# Side-chain substitutions in a nanobody against a Mesotoga UPF0033 protein

The target was a UPF0033 domain-containing protein from Mesotoga.

Target sequence: MKPDQLLDMRGESCPIPDIQARKTLENISPGEVLLVIVDYPLSGERIPVSIHKEGHEIIKKIADKYGDIKIYIRRRQNA

Starting nanobody, numbered sequentially along the chain: QVQLVESGGGLVQTGGSLRLSCAASGRTFSIYLMGWFRQAPGKEREFVSSILLDYDIPFYANSVKGRFTISRDNAKNTVYLQMNSLKAEDTAVYYCAAAGPKITLPSRPSQYDYWGQGTQVTVSS

The two are predicted to dock like this:
Amino acid sequence: MKPDQLLDMRGESCPIPDIQARKTLENISPGEVLLVIVDYPLSGERIPVSIHKEGHEIIKKIADKYGDIKIYIRRRQNA
Amino acid sequence: QVQLVESGGGLVQTGGSLRLSCAASGRTFSIYLMGWFRQAPGKEREFVSSILLDYDIPFYANSVKGRFTISRDNAKNTVYLQMNSLKAEDTAVYYCAAAGPKITLPSRPSQYDYWGQGTQVTVSS
């Protein structure tokens, strides 16, 4: 999967990555794929929930052995 | 402190190719993102491409997809921009840029903490 946009929030803890993911998605074009990277486990759990509530698509979430969590999100279409 | 030095600019004919290089020096361990912007006379600085260094994930402006390729040299803190199928509208000063952690949209110039002096690319018909 090749993302169109990036939000790298490694080093941040809740709620900052969640807030920034939601803000960033509103600043990219509908249908674009945002890659979100976090290294705080609770952020990896909260972001998919928040994003789903706002109508965006979680394409996949990948955790690696170094603690980084990559979340691929497709920006929703406008109403 | 990070210093960026671009090279490889020049004059090339439409349809030609050119390869830009950007060497980073100084406290390069703090850099997460490196990339390229360009500025034509009378226009705002425009995103071209960037690469997330540790994962080798590239990002491109729509205007250059399929023609430009960003890459890096793992051993030398250097990124490259291979520019193929060049057009007159690619004429600009190309700036290397670098950012530390906490990246919000690599297409935004305000994301980048360090900038090179620029290298001229001129595409003649």

All structures and binding outcomes described here were computed, not measured.

## Candidate 1

The variant carrying Y32R, K102N and S107N was predicted to bind better than the starting nanobody, and became the current lead. In CDR1, Y32 had only grazed target D8 and R10, whereas arginine formed a salt bridge with D8 and lay against R10 despite their shared charge. In CDR3, N102 replaced a salt bridge to target E12 with a hydrogen bond, while position 107 stayed marginal. The new charge pair plausibly helped, although no substitution was tested alone.

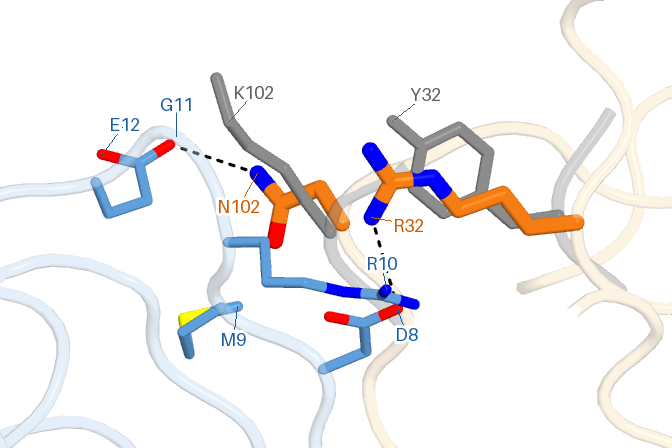
K102N and Y32R near target D8, R10 and E12, with old side chains in gray, new ones in orange and target residues in blue. Dashes in these pictures mark polar contacts in a single prediction; some don't hold up in repeat predictions, and the text doesn't count them.

## Candidate 2

The sequence containing R32Y, T104M and P106F was modelled as binding far more loosely than the current lead. It could not be placed reliably on the target, so its contacts were unknown. The reversion removed the charge that had paired with target D8, and the bulkier CDR3 residues may have crowded target L6 and L7.

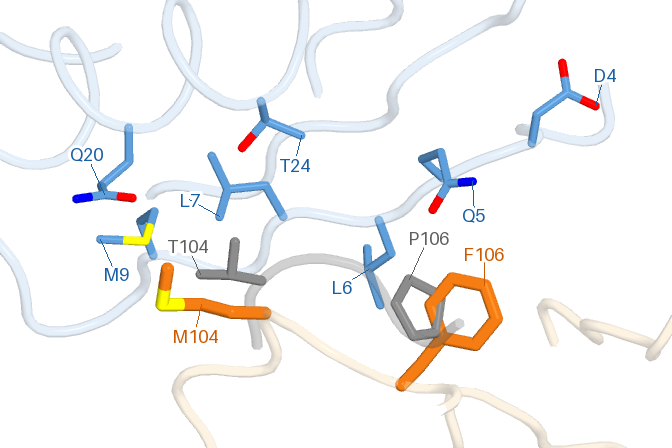
T104M and P106F beside target Q5, L6, L7 and T24.

## Candidate 3

The R32D, T104Y and L105I variant was predicted to bind far worse, and was set aside. No dependable complex emerged. Aspartate at binder position 32 might have repelled target D8, while the other substitutions altered the stretch of CDR3 that had rested on target Q5, L7 and T24.

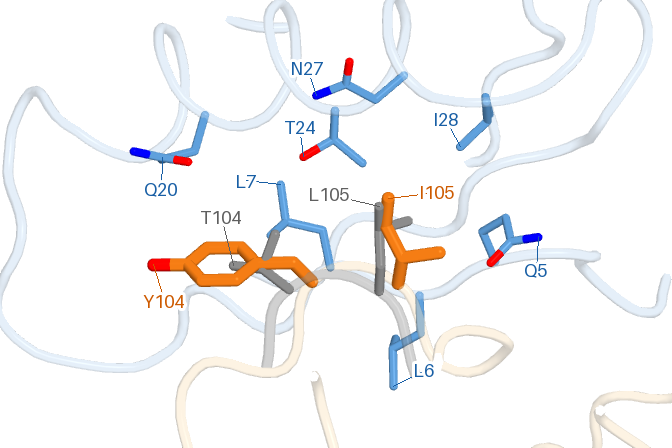
L105I and T104Y near target Q5, L6, L7 and T24.

## Candidate 4

Together, L33E, L52I and F59I greatly decreased the binder's predicted affinity, and the lead was kept. All three original residues had been near target L6, with F59 spanning target P3 through L6. The new binding geometry was uncertain, but adding a charge and removing an aromatic ring probably suited this nonpolar patch poorly.

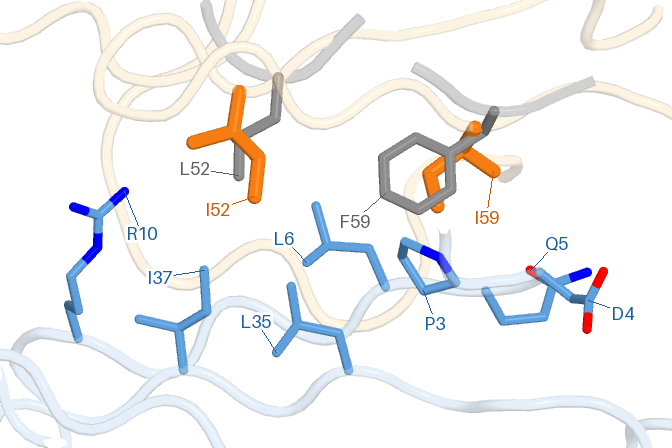
F59I and L52I near target P3, D4, Q5 and L6.

## Candidate 5

As a variant of the current lead, L105D was a stronger predicted binder, and was carried forward. Leucine had contacted target Q5 and T24 and shared a backbone hydrogen bond with target L6. Aspartate made no persistent contact, although neighbouring binder P106 now settled against target Q5. The loop may have adjusted favorably, but the contacts did not readily explain the gain.

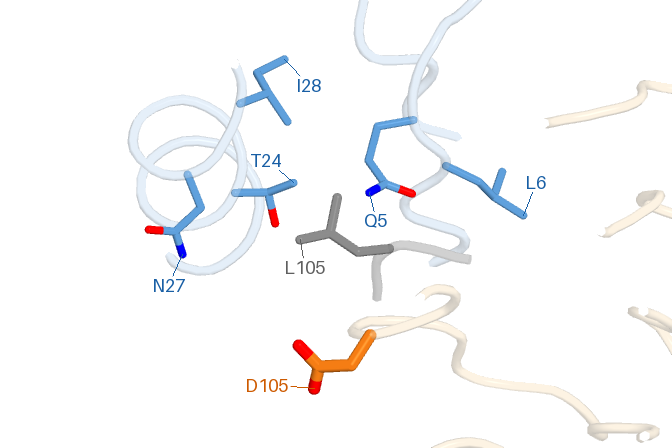
L105D beside target Q5, L6 and T24.

## Candidate 6

With L52D, F59H, N102T and T104F, predicted binding was greatly weakened relative to the current lead, which was retained. The model found no reliable arrangement. Binder L52 and F59 had both covered target L6, so more polar replacements may have undermined that packing. The changes facing target E12, L7 and Q20 could also have contributed.

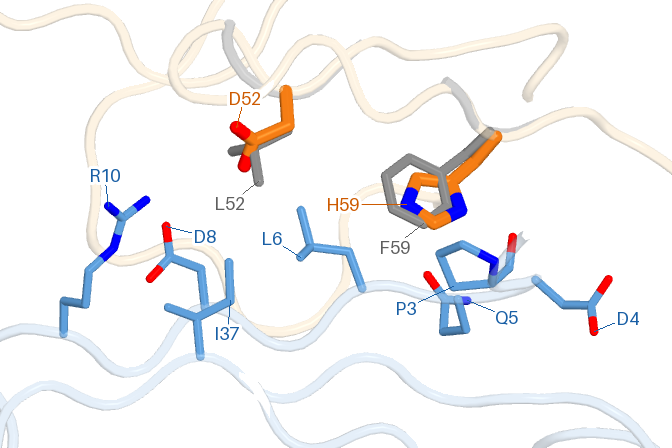
F59H and L52D near target P3, Q5 and L6, with the variant laid onto the earlier design's pose.

## Candidate 7

For the L52I, D54L, I57L and N107Y variant, computed binding was far worse, and the lead stood. Its position on the target was unresolved. Leucine could not reproduce the salt bridge from binder D54 to target R10, and exchanging leucine and isoleucine changed the branching of side chains that had met target L6 and P3. Either effect might have mattered.

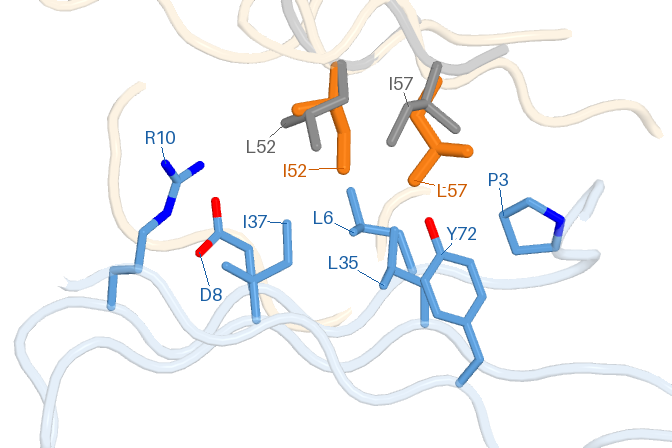
I57L and L52I near target P3, L6 and L35, with the variant superimposed on the earlier design's pose.

## Candidate 8

The sequence containing I103L was predicted to bind more loosely, and was not adopted. Leucine kept both the backbone hydrogen bond and the packing with target D8, but lost isoleucine's contact with target L6 in this model. Because the two side chains are isomers, the result suggested that shape mattered here beyond hydrophobicity.

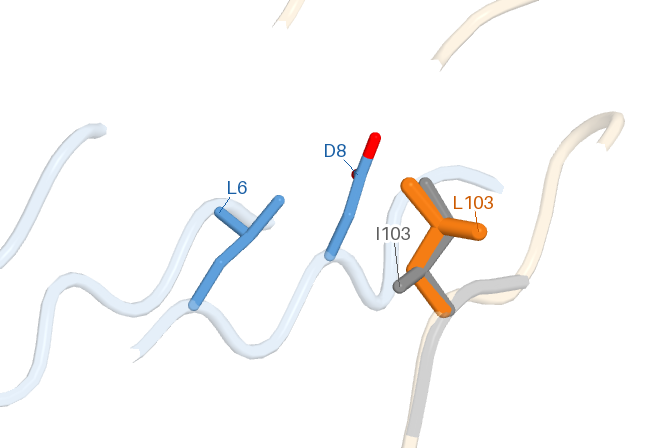
I103L beside target L6 and D8.

## Candidate 9

The L33I, L52Y and I103L variant was expected to bind far worse, and was dropped. It yielded no trustworthy complex. I103L had already been unfavorable alone, and the larger loss suggested an added cost from the other substitutions, perhaps because tyrosine was too large for the space binder L52 had occupied against target L6.

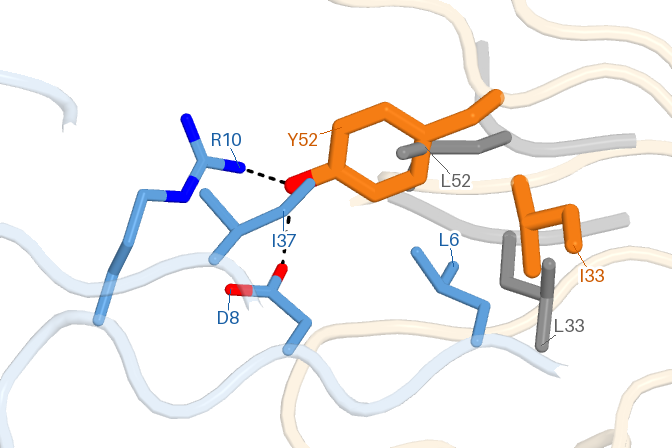
L52Y and L33I near target L6, D8, R10 and I37.

## Candidate 10

Within the binder, D56G, T104A, D105L and P106V increased predicted affinity, and this candidate became the current lead. The restored L105 regained its contacts with target Q5 and T24 and its backbone hydrogen bond with target L6. V106 still lay against L6 and made a backbone hydrogen bond to target Q5, to which binder N107 now also bonded. Unlike proline, valine has a backbone NH to donate, which may have helped.

Meanwhile, A104 gave up threonine's packing against target L7 and Q20, binder N102 lost its hydrogen bond to target E12, and binder D54 no longer sat near the similarly charged target D68. Position 56 made no lasting contact before or after. The gain could be assigned only to the whole set.

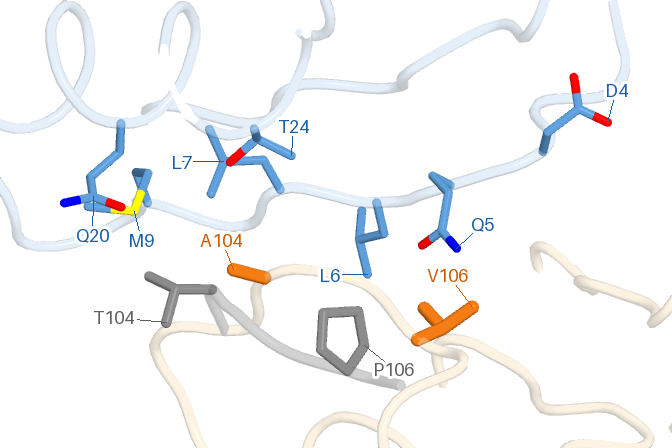
P106V and T104A beside target Q5, L6, L7 and Q20.

## Candidate 11

The P58T variant was, by prediction, about as effective a binder as the current lead, which stayed in place. Proline and threonine each merely brushed target P3, suggesting that this CDR2 position contributed little directly.

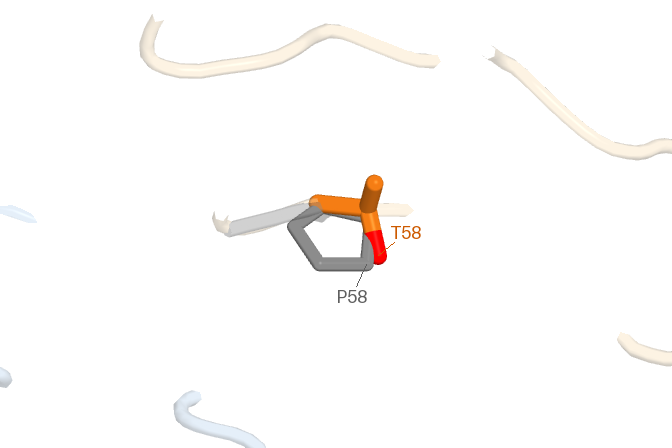
P58T, with no target residue close enough to be drawn.

## Candidate 12

With I103Y, computed binding was greatly weakened, and the lead was unchanged. The backbone hydrogen bond to target D8 survived, but packing against target L6 and D8 disappeared, and binder D54 again approached the acidic target D68. The aromatic ring apparently could not fit where isoleucine had, and the backbone bond seemed insufficient to compensate.

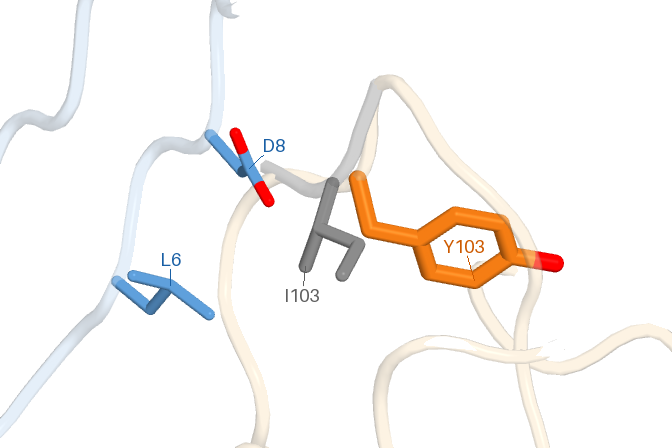
I103Y beside target L6 and D8.

## Candidate 13

For the D54N, I103T, V106A and N107D variant, predicted binding was far worse, and it was discarded. Neutral N54 lost the salt bridge to target R10, and D107 lost the hydrogen bond to target Q5. The backbone bonds from binder 103 to target D8 and from binder L105 to target L6 also vanished. Binder A104 took up backbone bonding with D8, hinting that CDR3 had slipped along the target strand.

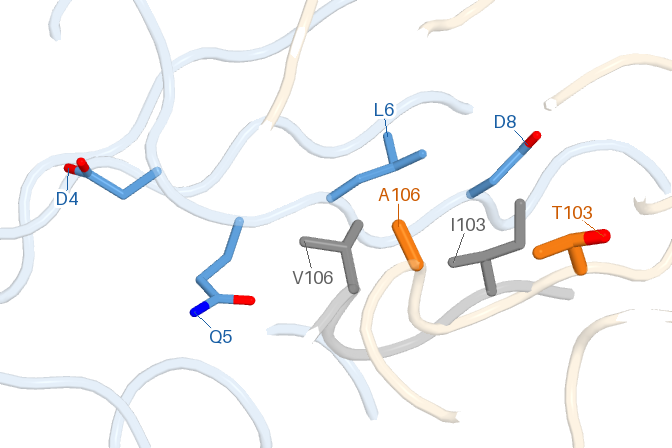
V106A and I103T near target Q5, L6 and D8.

## Candidate 14

The sequence containing N102R bound with about the same predicted tightness, so the lead kept asparagine. N102 had only skimmed target D8, M9, R10 and E12, whereas arginine lay along E12 and formed a salt bridge. The cost of desolvating the charges and ordering a flexible side chain may have cancelled the benefit.

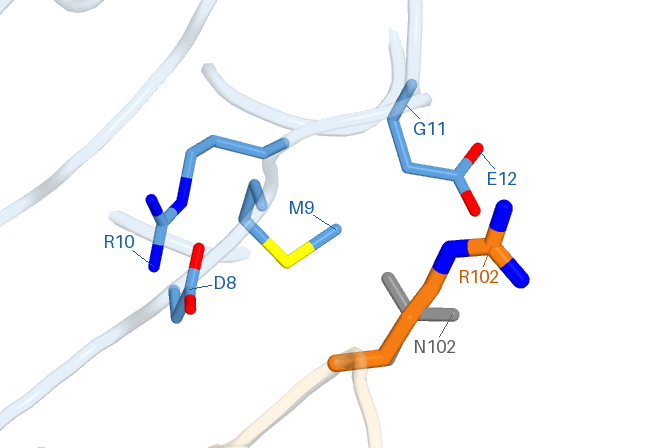
N102R near target M9, R10 and E12.

## Candidate 15

The L33V, Y55W, I103V and L105I variant was modelled as binding far worse, and was not kept. Tryptophan spread onto target R10 and I37 but lacked tyrosine's hydrogen bonds to target D64 and D68. The smaller V103 retained only its backbone bond to target D8, while I105 lost its backbone bond to target L6 and binder N107 its bond to target Q5. Broader aromatic contact apparently did not offset these combined losses.

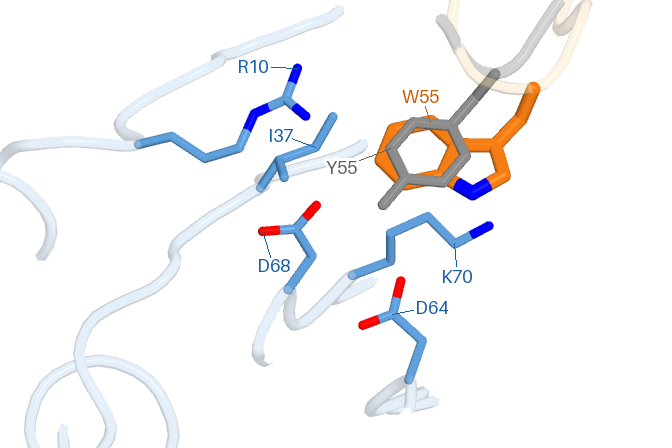
Y55W among target R10, I37, D64, D68 and K70.

## Candidate 16

The N102M substitution did not appreciably alter predicted affinity, and the lead remained. Methionine replaced asparagine's glancing contacts with packing against target M9, G11 and E12. As with arginine, closer contact with this target loop seemed to bring little net benefit.

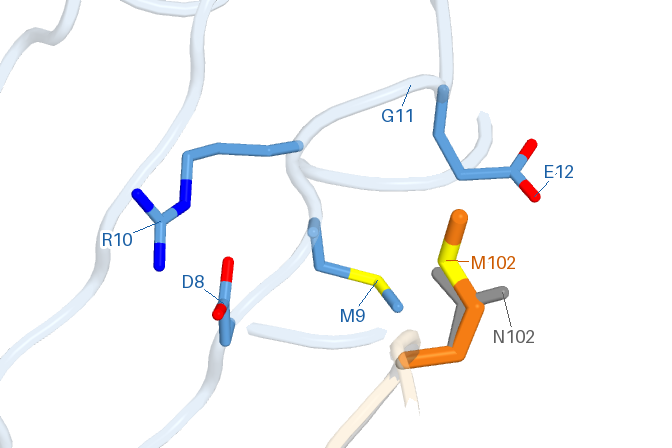
N102M beside target M9, G11 and E12.

## Candidate 17

The candidate with D54N, Y55L and F59W was a far weaker predicted binder, and was passed over. W59 added hydrogen bonds to the backbone of target P3 and D4, and binder N102 gained bonds to target D8 and E12. However, position 55 lost its hydrogen bonds to target D64 and D68, and the salt bridges from binder D54 to target R10 and binder K65 to target D4 were gone. These losses probably outweighed the additions, leaving the effect of W59 itself unknown.

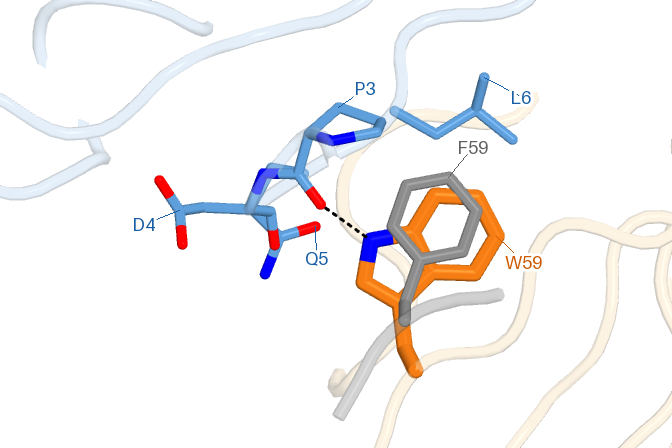
F59W beside target P3, D4, Q5 and L6.

## Candidate 18

With I57V, computed binding was essentially unchanged relative to the current lead, which kept isoleucine. Valine reached the same target residues, P3 and L35, so the extra carbon of isoleucine appeared dispensable.

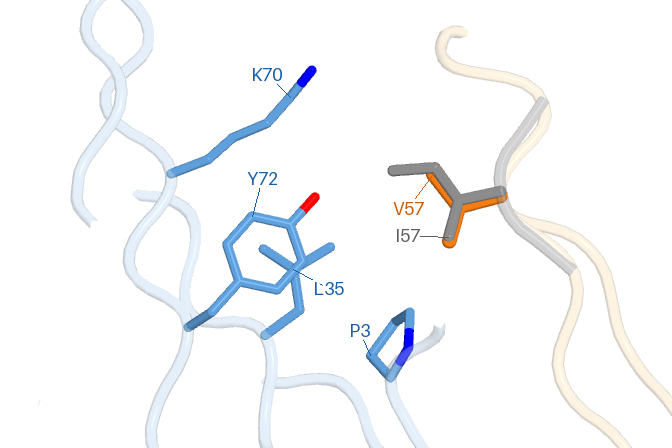
I57V near target P3 and L35.

## Candidate 19

For the D54T, I103L and L105A variant, predicted binding was far worse, and the lead held. T54 offered target R10 a hydrogen bond in place of a salt bridge, and binder R32 no longer rested on R10. A105 lost leucine's packing against target Q5 and T24 and the backbone bond to target L6. L103 kept its L6 contact this time, so the visible losses lay elsewhere, although the substitutions could not be separated.

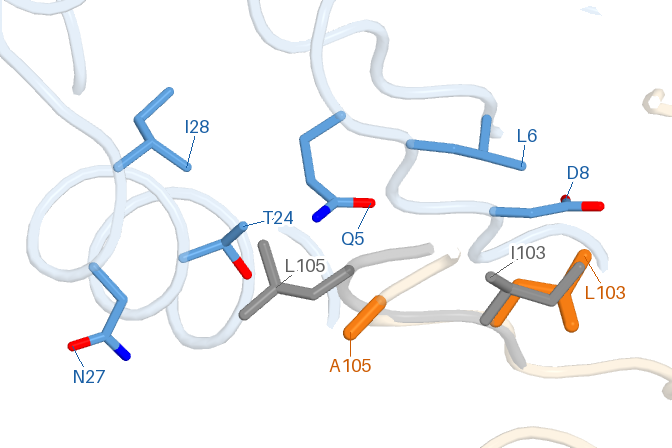
I103L and L105A near target Q5, L6, D8 and T24.

## The final design and what the target favors

Candidate 10 was the best design overall, with far better predicted binding than the starting nanobody. It differed from the start by Y32R, D56G, K102N, T104A, P106V and S107N.

Final sequence: QVQLVESGGGLVQTGGSLRLSCAASGRTFSIRLMGWFRQAPGKEREFVSSILLDYGIPFYANSVKGRFTISRDNAKNTVYLQMNSLKAEDTAVYYCAAAGPNIALVNRPSQYDYWGQGTQVTVSS

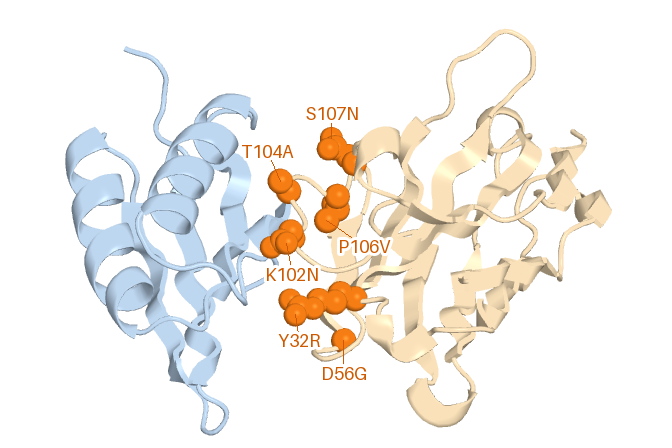
The whole final complex, with the target in pale blue, the binder in pale orange and side chains that differ from the start as orange spheres.

The predictions favored a CDR3 that ran along the target strand from Q5 to D8, with backbone hydrogen bonds from binder I103, L105 and V106 and a further bond from N107. The clearest side-chain preference was for isoleucine at 103, where leucine alone was worse and tyrosine far worse. Position 105 was less clear-cut: aspartate improved on leucine in one background, yet leucine returned in the best design.

Around this strand, the favored designs kept nonpolar binder L52 and aromatic F59 against target L6, and an aliphatic residue at 57 against target P3. Their polar contacts paired binder R32 with target D8, binder D54 with target R10, binder K65 with target D4, and binder Y55 with target D64 and D68. Support for most of these came from modelled contacts and grouped substitutions, so their individual weights remained uncertain. The single substitutions tried at binder 57, 58 and 102 made little difference.

The predictions argued against combinations that placed charge or extra bulk in the patch around target L6, removed the acid at binder 54 or the tyrosine at 55, or disturbed the backbone pairing with target D8. They favored close-fitting nonpolar side chains around L6, bordered by complementary charges.